The target is a chemotaxis phosphatase CheX-like domain-containing protein from Eubacteriales, possibly a single domain of it: MEMDMVSKAFEQAFVSVSQKLLGLQLQRRKQDNGIFLQQPVRQIMICTSGYLRMEIICDMPESMVLQIVSKMYGGGLPPDEQIPLYIKEYINIVCGHGVSSLNNTLKKVSRLSVPFYQSEIRHEDVMKEQMDVIFDTEIGTMQVELHYSGVE

The starting binder is a nanobody (VHH): EVQLQASGGGFVQPGGSLRLSCAASGSLGRFIRVGWFRQAPGKEREFVSAIHTGGIDYSYYADSVKGRFTISRDNSKNTVYLQMNSLRAEDTATYYCAPSKGSGGLDDYGYWGQGTQVTVSS

Co-folded model of the target and the binder:
Amino acid sequence: MEMDMVSKAFEQAFVSVSQKLLGLQLQRRKQDNGIFLQQPVRQIMICTSGYLRMEIICDMPESMVLQIVSKMYGGGLPPDEQIPLYIKEYINIVCGHGVSSLNNTLKKVSRLSVPFYQSEIRHEDVMKEQMDVIFDTEIGTMQVELHYSGVE
Amino acid sequence: EVQLQASGGGFVQPGGSLRLSCAASGSLGRFIRVGWFRQAPGKEREFVSAIHTGGIDYSYYADSVKGRFTISRDNSKNTVYLQMNSLRAEDTATYYCAPSKGSGGLDDYGYWGQGTQVTVSS
């Protein structure tokens, strides 16, 4: 199975869902001119199981997390303890569309885990391959790390 | 804590329509999502539909109700609605609404409260 197919499915999911859901325009960076994410950086991870075994890690500046959460919340910010819940939900929706697209293309079933935020992140397997997708947006630059260990 | 109360059930013939209401005792914006669930006698509770109640327009539907049910909300009334069209006998159940904690279905902390009975019979 080719990582290009996987990266395209998640690229399309991030682009289309972010635009429809938040009005946020993501543009995949075509050339790697060195990645720099504004500190502090926050991580959200979601995994697949079933046919594909993947870890999907989204790296975002905190300022970007807060702006996404604000859009999800409807303006302003929720209480601090709810911020992780909103950003996890954003990742869940996007990655749900990405996995659905792959399931249709591959005619095989992969399922999503719940998302993990920051210190909740635990790596269960050693992943053999990694591909990064970098998005430039009007509110900053973010990275999506696609880690792949194989099929089951 | 903000409470959710389901209402609007009743008797209807097959092919008919009903609209259920889920009224919140406070702002809907305090939840990420509100979901509808149903339980028929002798069966397990099943997911029906959910809607985001914050700033985004996103809804979920079980396959069994897609195209027939529409979930919506009215923030000014702190209420979520489930419009049920083309009702079938198998839609007969007690319907409950409950808040979601973000990533979970039935493990949300909110109580299901008292449900509302929907009976589809000729």
């Amino acid at each position: 199975m080719e990582m290009d197919m996987v990266s395209k499915a998640f690229e399309q999911a991030f682009v289309s869902v972010s635009q429809k859901l938040l009005g946020l325009q993501l543009q995949r960076r075509k050339q790697d001119n060195g990645i720099f994410l504004q500190q502090p950086v926050r991580q959200i991870m979601i995994c697949t199981s079933g046919y594909l075994r993947m870890e999907i890690i989204c790296d975002m500046p905190e300022s970007m997390v807060l702006q996404i959460v604000s859009k999800m919340y409807g303006g302003g910010l929720p209480p601090d303890e709810q911020i992780p819940l909103y950003i996890k939900e954003y990742i869940n929706i996007v990655c749900g569309h990405g996995v659905s697209s792959l399931n249709n293309t591959l005619k095989k079933v992969s399922r999503l885990s719940v998302p993990f935020y920051q210190s909740e992140i635990r790596h269960e397997d050693v992943m053999k391959e990694q591909m990064d997708v970098i998005f430039d947006t009007e509110i900053g630059t973010m990275q999506v790390e696609l880690h792949y260990s194989g099929v089951e | 804590e903000v409470q959710l109360q389901a209402s609007g059930g009743g008797f209807v013939q097959p092919g008919g329509s009903l609209r259920l209401s889920c009224a919140a005792s406070g702002s809907l914006g305090r939840f990420i999502r509100v979901g509808w669930f149903r339980q028929a006698p002798g069966k397990e509770r099943e997911f029906v539909s959910a809607i985001h109640t914050g700033g985004i327009d996103y809804s979920y539907y079980a396959d069994s109700v897609k195209g027939r049910f529409t979930i919506s909300r009215d923030n000014s009334k702190n209420t979520v609605y489930l419009q049920m069209n083309s009702l079938r006998a198998e839609d007969t159940a007690t319907y409950y609404c409950a808040p979601s904690k973000g990533s979970g279905g039935l493990d949300d902390y909110g109580y299901w409260g008292q449900g509302t009975q929907v009976t589809v019979s000729s």

The site is largely helical. It includes the target's hydrophobic L21, L22, M72, L85 and I93, aromatic Y73 and Y86, charged K71, K88 and E89, and polar Q82, N92 and H97, with G74 and P115 in loops. Residues are numbered sequentially along each chain, without an antibody numbering scheme.

Every structure and every effect on binding described here is a computational prediction, and none has been measured. Each round makes replacements in the parent sequence, the best binder so far, and compares the variant with it.

Round 1 tries R33→W in CDR1, where the binder's arginine forms a salt bridge with the target's E89. The variant ranks far lower, and the model cannot place it reliably on the target. Tryptophan is bulky and uncharged, so it probably deprives the carboxylate of its positive partner while crowding the space around it.

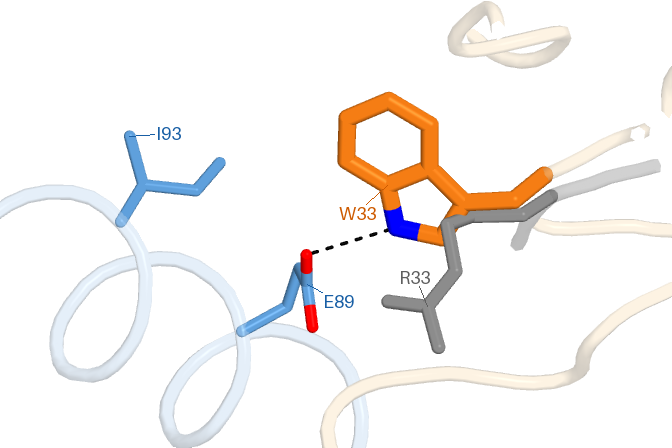
R33→W is shown near the target's E89 and I93, with the old side chain gray, the new one orange and target residues blue, as in every close-up. The close-ups each come from a single predicted structure, whose polar contacts are dashed; the text counts only contacts that most of the models share.

Round 2 combines I32→F + I56→H. The binder's I32, in CDR1, rests against the target's L85 and Y86, while I56, in CDR2, lies against the target's L21 and M72. Predicted affinity falls sharply, and no dependable binding geometry emerges. Both replacements put rigid rings where aliphatic side chains sat, and histidine adds polarity to a greasy patch, but either could be responsible.

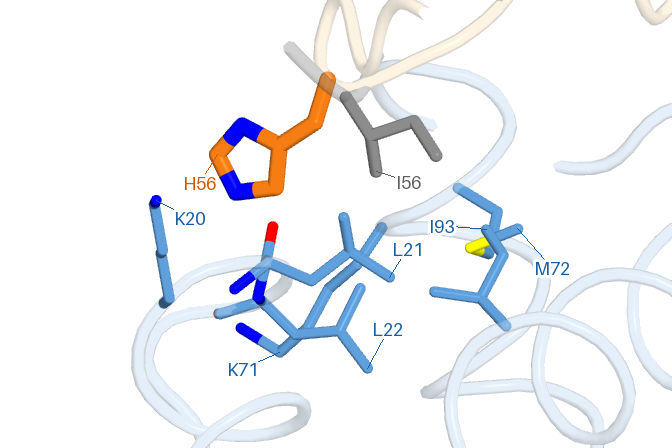
I56→H, with the variant laid onto the parent's pose, is shown among the target's K20, L21, L22, K71, M72 and I93.

Round 3 pairs I32→V + Y58→F. Besides I32 and its contacts with L85 and Y86, this involves the CDR2 tyrosine that leans on the target's L21 and I93 and hydrogen-bonds to its H97. The pair ranks worse, with an uncertain placement. Valine has less reach and phenylalanine lacks the hydroxyl, so even these conservative changes may give up useful contacts, though their effects cannot be separated.

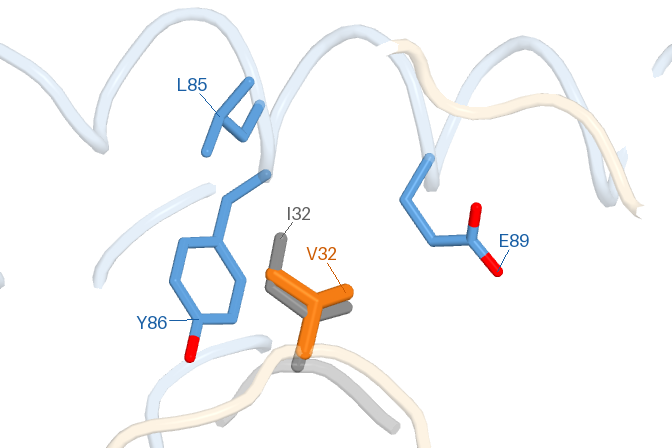
I32→V is shown beside the target's L85, Y86 and E89.

Round 4 makes Y58→S alone, at the same tyrosine that spans the target's L21, I93 and H97. The result is a large predicted loss, without a trustworthy pose. Serine keeps a hydroxyl, but is probably too short to deliver it to H97 or to cover the hydrophobic pair.

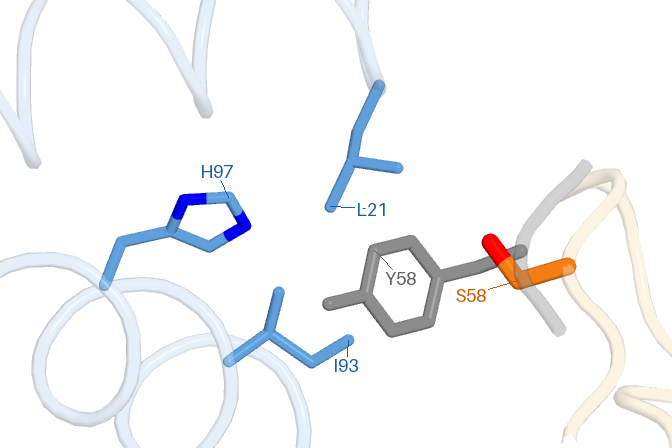
Y58→S is shown with the target's L21, I93 and H97.

Round 5 tests I56→F, replacing the isoleucine that meets the target's L21 and M72. The modelled interaction gets weaker, and the binder's position is again uncertain. Since phenylalanine is also hydrophobic, the difficulty is likely to be size or shape, which would fit the earlier histidine variant too.

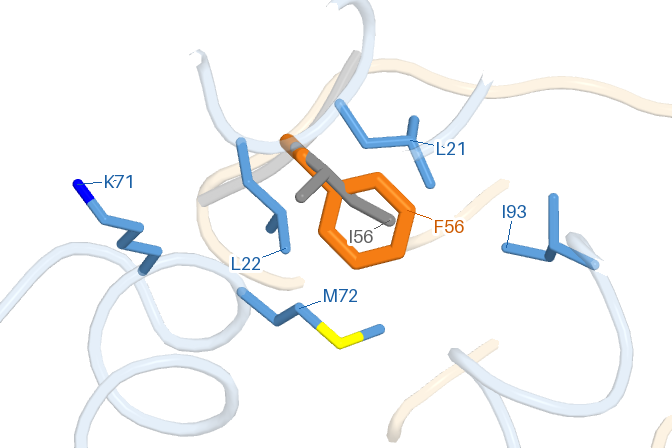
I56→F is shown among the target's L21, L22, K71, M72 and I93.

Round 6 introduces I32→L, an isomer of the residue lying against the target's L85 and Y86. Predicted affinity rises, and this variant becomes the parent sequence. Leucine keeps the contact with Y86 and now touches E89 instead of L85. Moving the branch one carbon away from the backbone may let the side chain settle more comfortably against this helix.

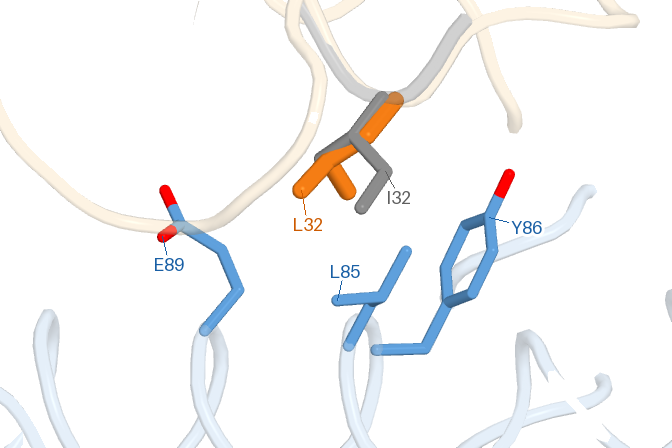
I32→L is shown beside the target's L85, Y86 and E89.

Round 7 makes L32→W, enlarging the residue that touches the target's Y86 and E89. It ranks far worse. The indole reaches L85 as well as Y86 and E89, but the backbone hydrogen bond between the binder's G55 and the target's M72 disappears. A large ring may shift the whole binder, so touching more of the target locally need not improve the interface.

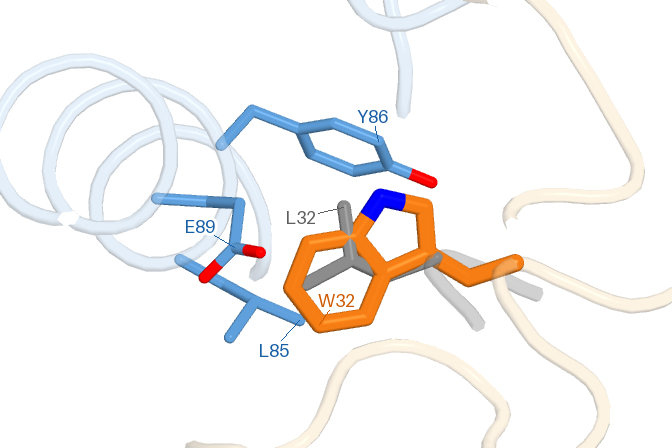
L32→W is shown against the target's L85, Y86 and E89.

Round 8 turns to G55→R, at the CDR2 glycine that makes this backbone-to-backbone bond with the target's M72. The modelled interaction gets much weaker, and the prediction does not settle on a convincing complex. Glycine allows close approach and unusual backbone angles, and a side chain could interfere with either.

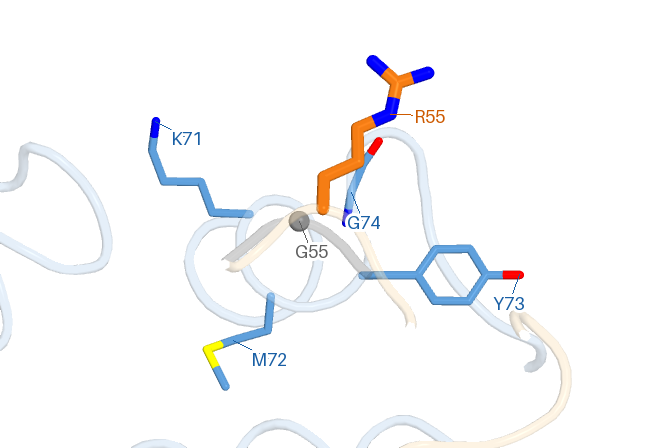
G55→R is shown near the target's K71, M72, Y73 and G74.

Round 9 tries Y58→I, at the tyrosine touching the target's L21 and I93 and bonded to H97. A large predicted loss follows. Isoleucine still meets L21 and I93, but cannot hydrogen-bond to H97, and the binder's framework Y60 loses its hydrogen bond to the target's E89. Taken with the serine and phenylalanine variants, this suggests that position 58 needs the ring and the hydroxyl together.

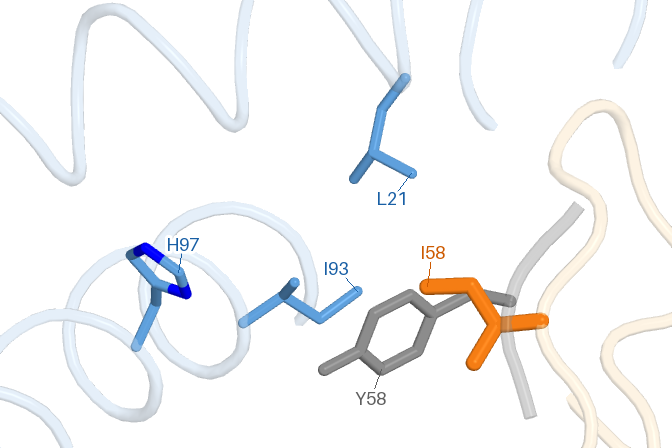
Y58→I is shown with the target's L21, I93 and H97.

Round 10 combines H52→S + Y58→I. The binder's H52, in CDR2, both touches and hydrogen-bonds to the target's E89, while Y58 has its contacts with L21, I93 and H97. The variant ranks much lower and cannot be positioned with confidence. Serine may be too short to reach E89, but Y58→I is already costly alone, so this says little about position 52.

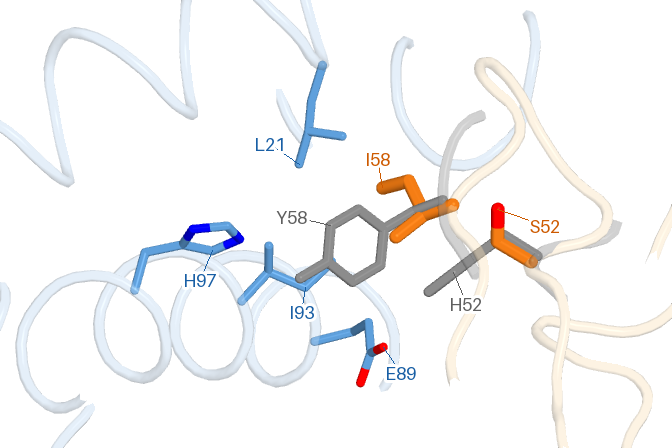
H52→S + Y58→I, with the variant laid onto the parent's pose, is shown near the target's L21, E89, I93 and H97.

Round 11 tests L32→M, where leucine meets the target's Y86 and E89. The modelled interaction gets stronger, and methionine is carried into the parent sequence. It touches L85, Y86 and E89 together, as tryptophan does, while the G55 backbone bond survives. A slender, flexible chain can probably follow this surface without displacing the rest of the binder.

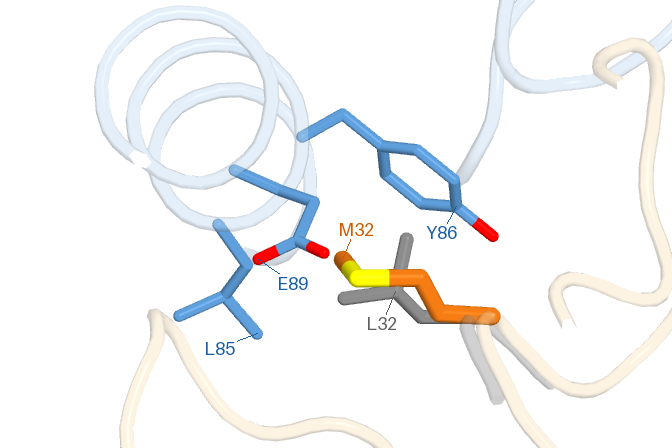
L32→M is shown beside the target's L85, Y86 and E89.

Round 12 makes G55→Y, at the glycine bonded to the backbone of the target's M72. Predicted affinity falls steeply. Tyrosine lies against the target's Y73 and G74, and the binder's R33 gains a packing contact with E89, but the bond to M72 is gone. Two chemically different side chains now fare badly here, suggesting that the close backbone approach matters more than added surface.

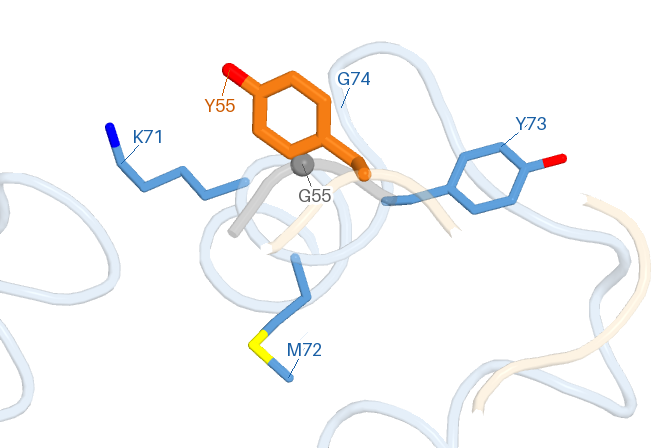
G55→Y is shown near the target's K71, M72, Y73 and G74.

Round 13 pairs R33→K + K101→Y. The binder's R33 holds the salt bridge to the target's E89, while K101, in CDR3, only grazes the target's L85. The variant ranks higher, and both replacements enter the parent sequence. K33 preserves the salt bridge, and Y101 lies against the target's Q82 and L85. The binder's M32 also gains a backbone hydrogen bond to Y86, and its S103 comes into contact with the target's N92 and P115. The ring may help seat CDR3, though this round cannot divide the credit between the replacements.

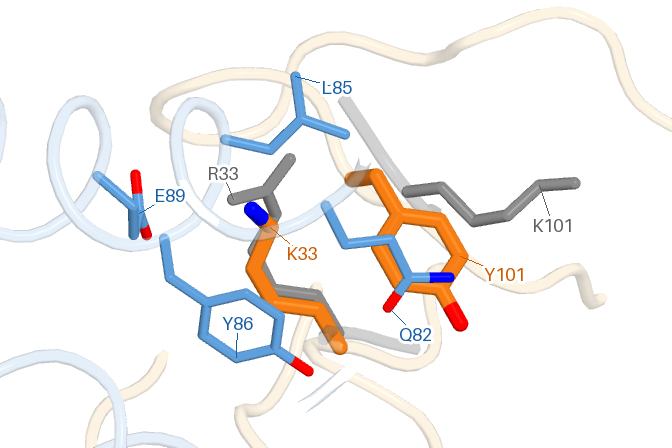
R33→K + K101→Y is shown with the target's Q82, L85, Y86 and E89.

Round 14 combines R30→S + M32→I in CDR1. The binder's R30 hydrogen-bonds to the target's Y73, and M32 touches L85, Y86 and E89 while making its backbone bond to Y86. The pair ranks far worse. Serine loses Y73 and merely brushes the target's Q82. Isoleucine keeps the packing partners but not the backbone bond, and a backbone hydrogen bond from the binder's G104 to E89 also goes. Either replacement could have loosened this polar network.

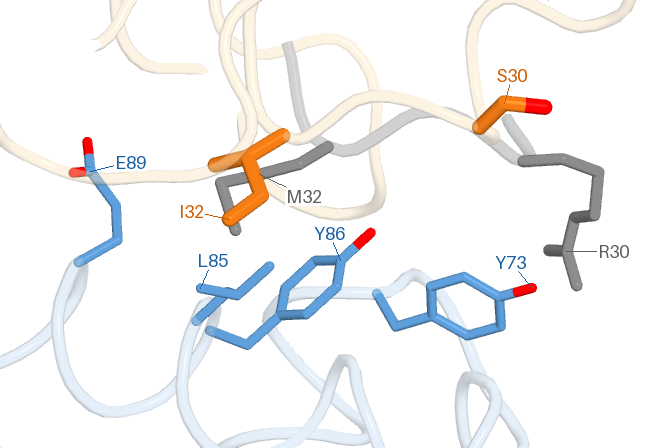
R30→S + M32→I is shown with the target's Y73, L85, Y86 and E89.

Round 15 tries K33→R, restoring arginine where lysine pairs with the target's E89. This gives a predicted loss, so lysine stays. The salt bridge remains, but the binder's G104 loses its backbone bond to E89. This single replacement shows that lysine is preferred alongside Y101, perhaps because its smaller charged tip leaves CDR3 room to approach the same glutamate.

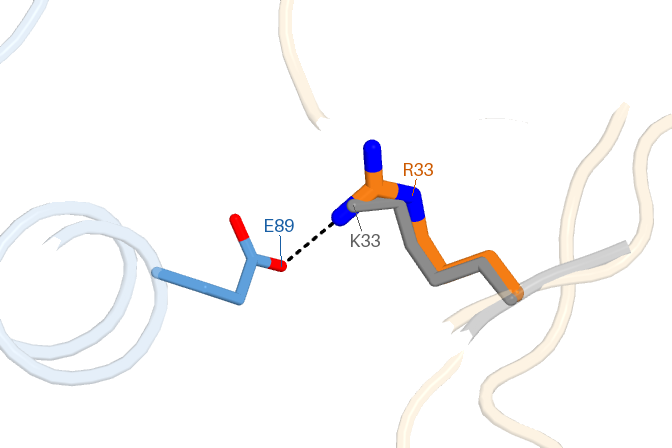
K33→R is shown beside the target's E89.

The best design is the one from round 13, carrying I32→M + R33→K + K101→Y. It ranks far better than the start, and its interface is predicted with confidence.

Its sequence is: EVQLQASGGGFVQPGGSLRLSCAASGSLGRFMKVGWFRQAPGKEREFVSAIHTGGIDYSYYADSVKGRFTISRDNSKNTVYLQMNSLRAEDTATYYCAPSYGSGGLDDYGYWGQGTQVTVSS

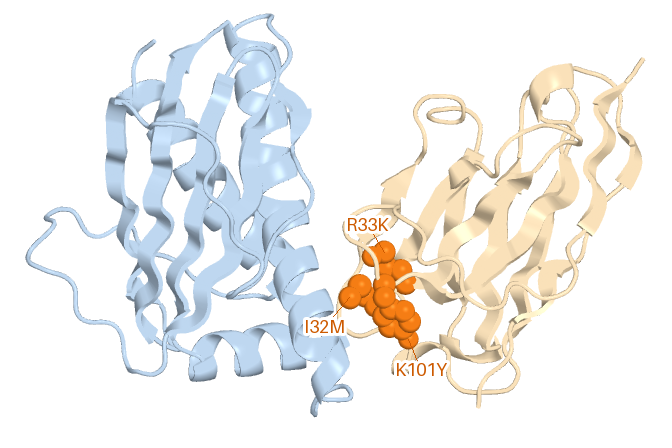
The whole final complex is shown with the target pale blue, the binder pale orange and the side chains that differ from the start as orange spheres.

The predictions favor a binder that surrounds the target's E89 with polar partners: a positive charge at position 33, preferably lysine in this setting, and hydrogen bonds from H52, Y60 and the G104 backbone. Against the target's L85 and Y86, they favor a flexible, medium-sized hydrophobic residue at 32, with methionine ranking above leucine and leucine above isoleucine. In CDR2 they favor glycine at 55 for the backbone bond to M72, isoleucine at 56 against L21 and M72, and tyrosine at 58 to cover L21 and I93 while reaching H97.

The binder's Y101 against Q82 and L85, S103 against N92 and P115, and R30 bonded to Y73 complete the modelled interface, although none is tested alone. The changes to avoid are a bulky neutral residue at 33, large rings at 32 or 56, side chains at 55 and smaller substitutes for Y58. Extra surface contact is not predicted to pay when it costs the hydrogen bonds that hold the loops against the target.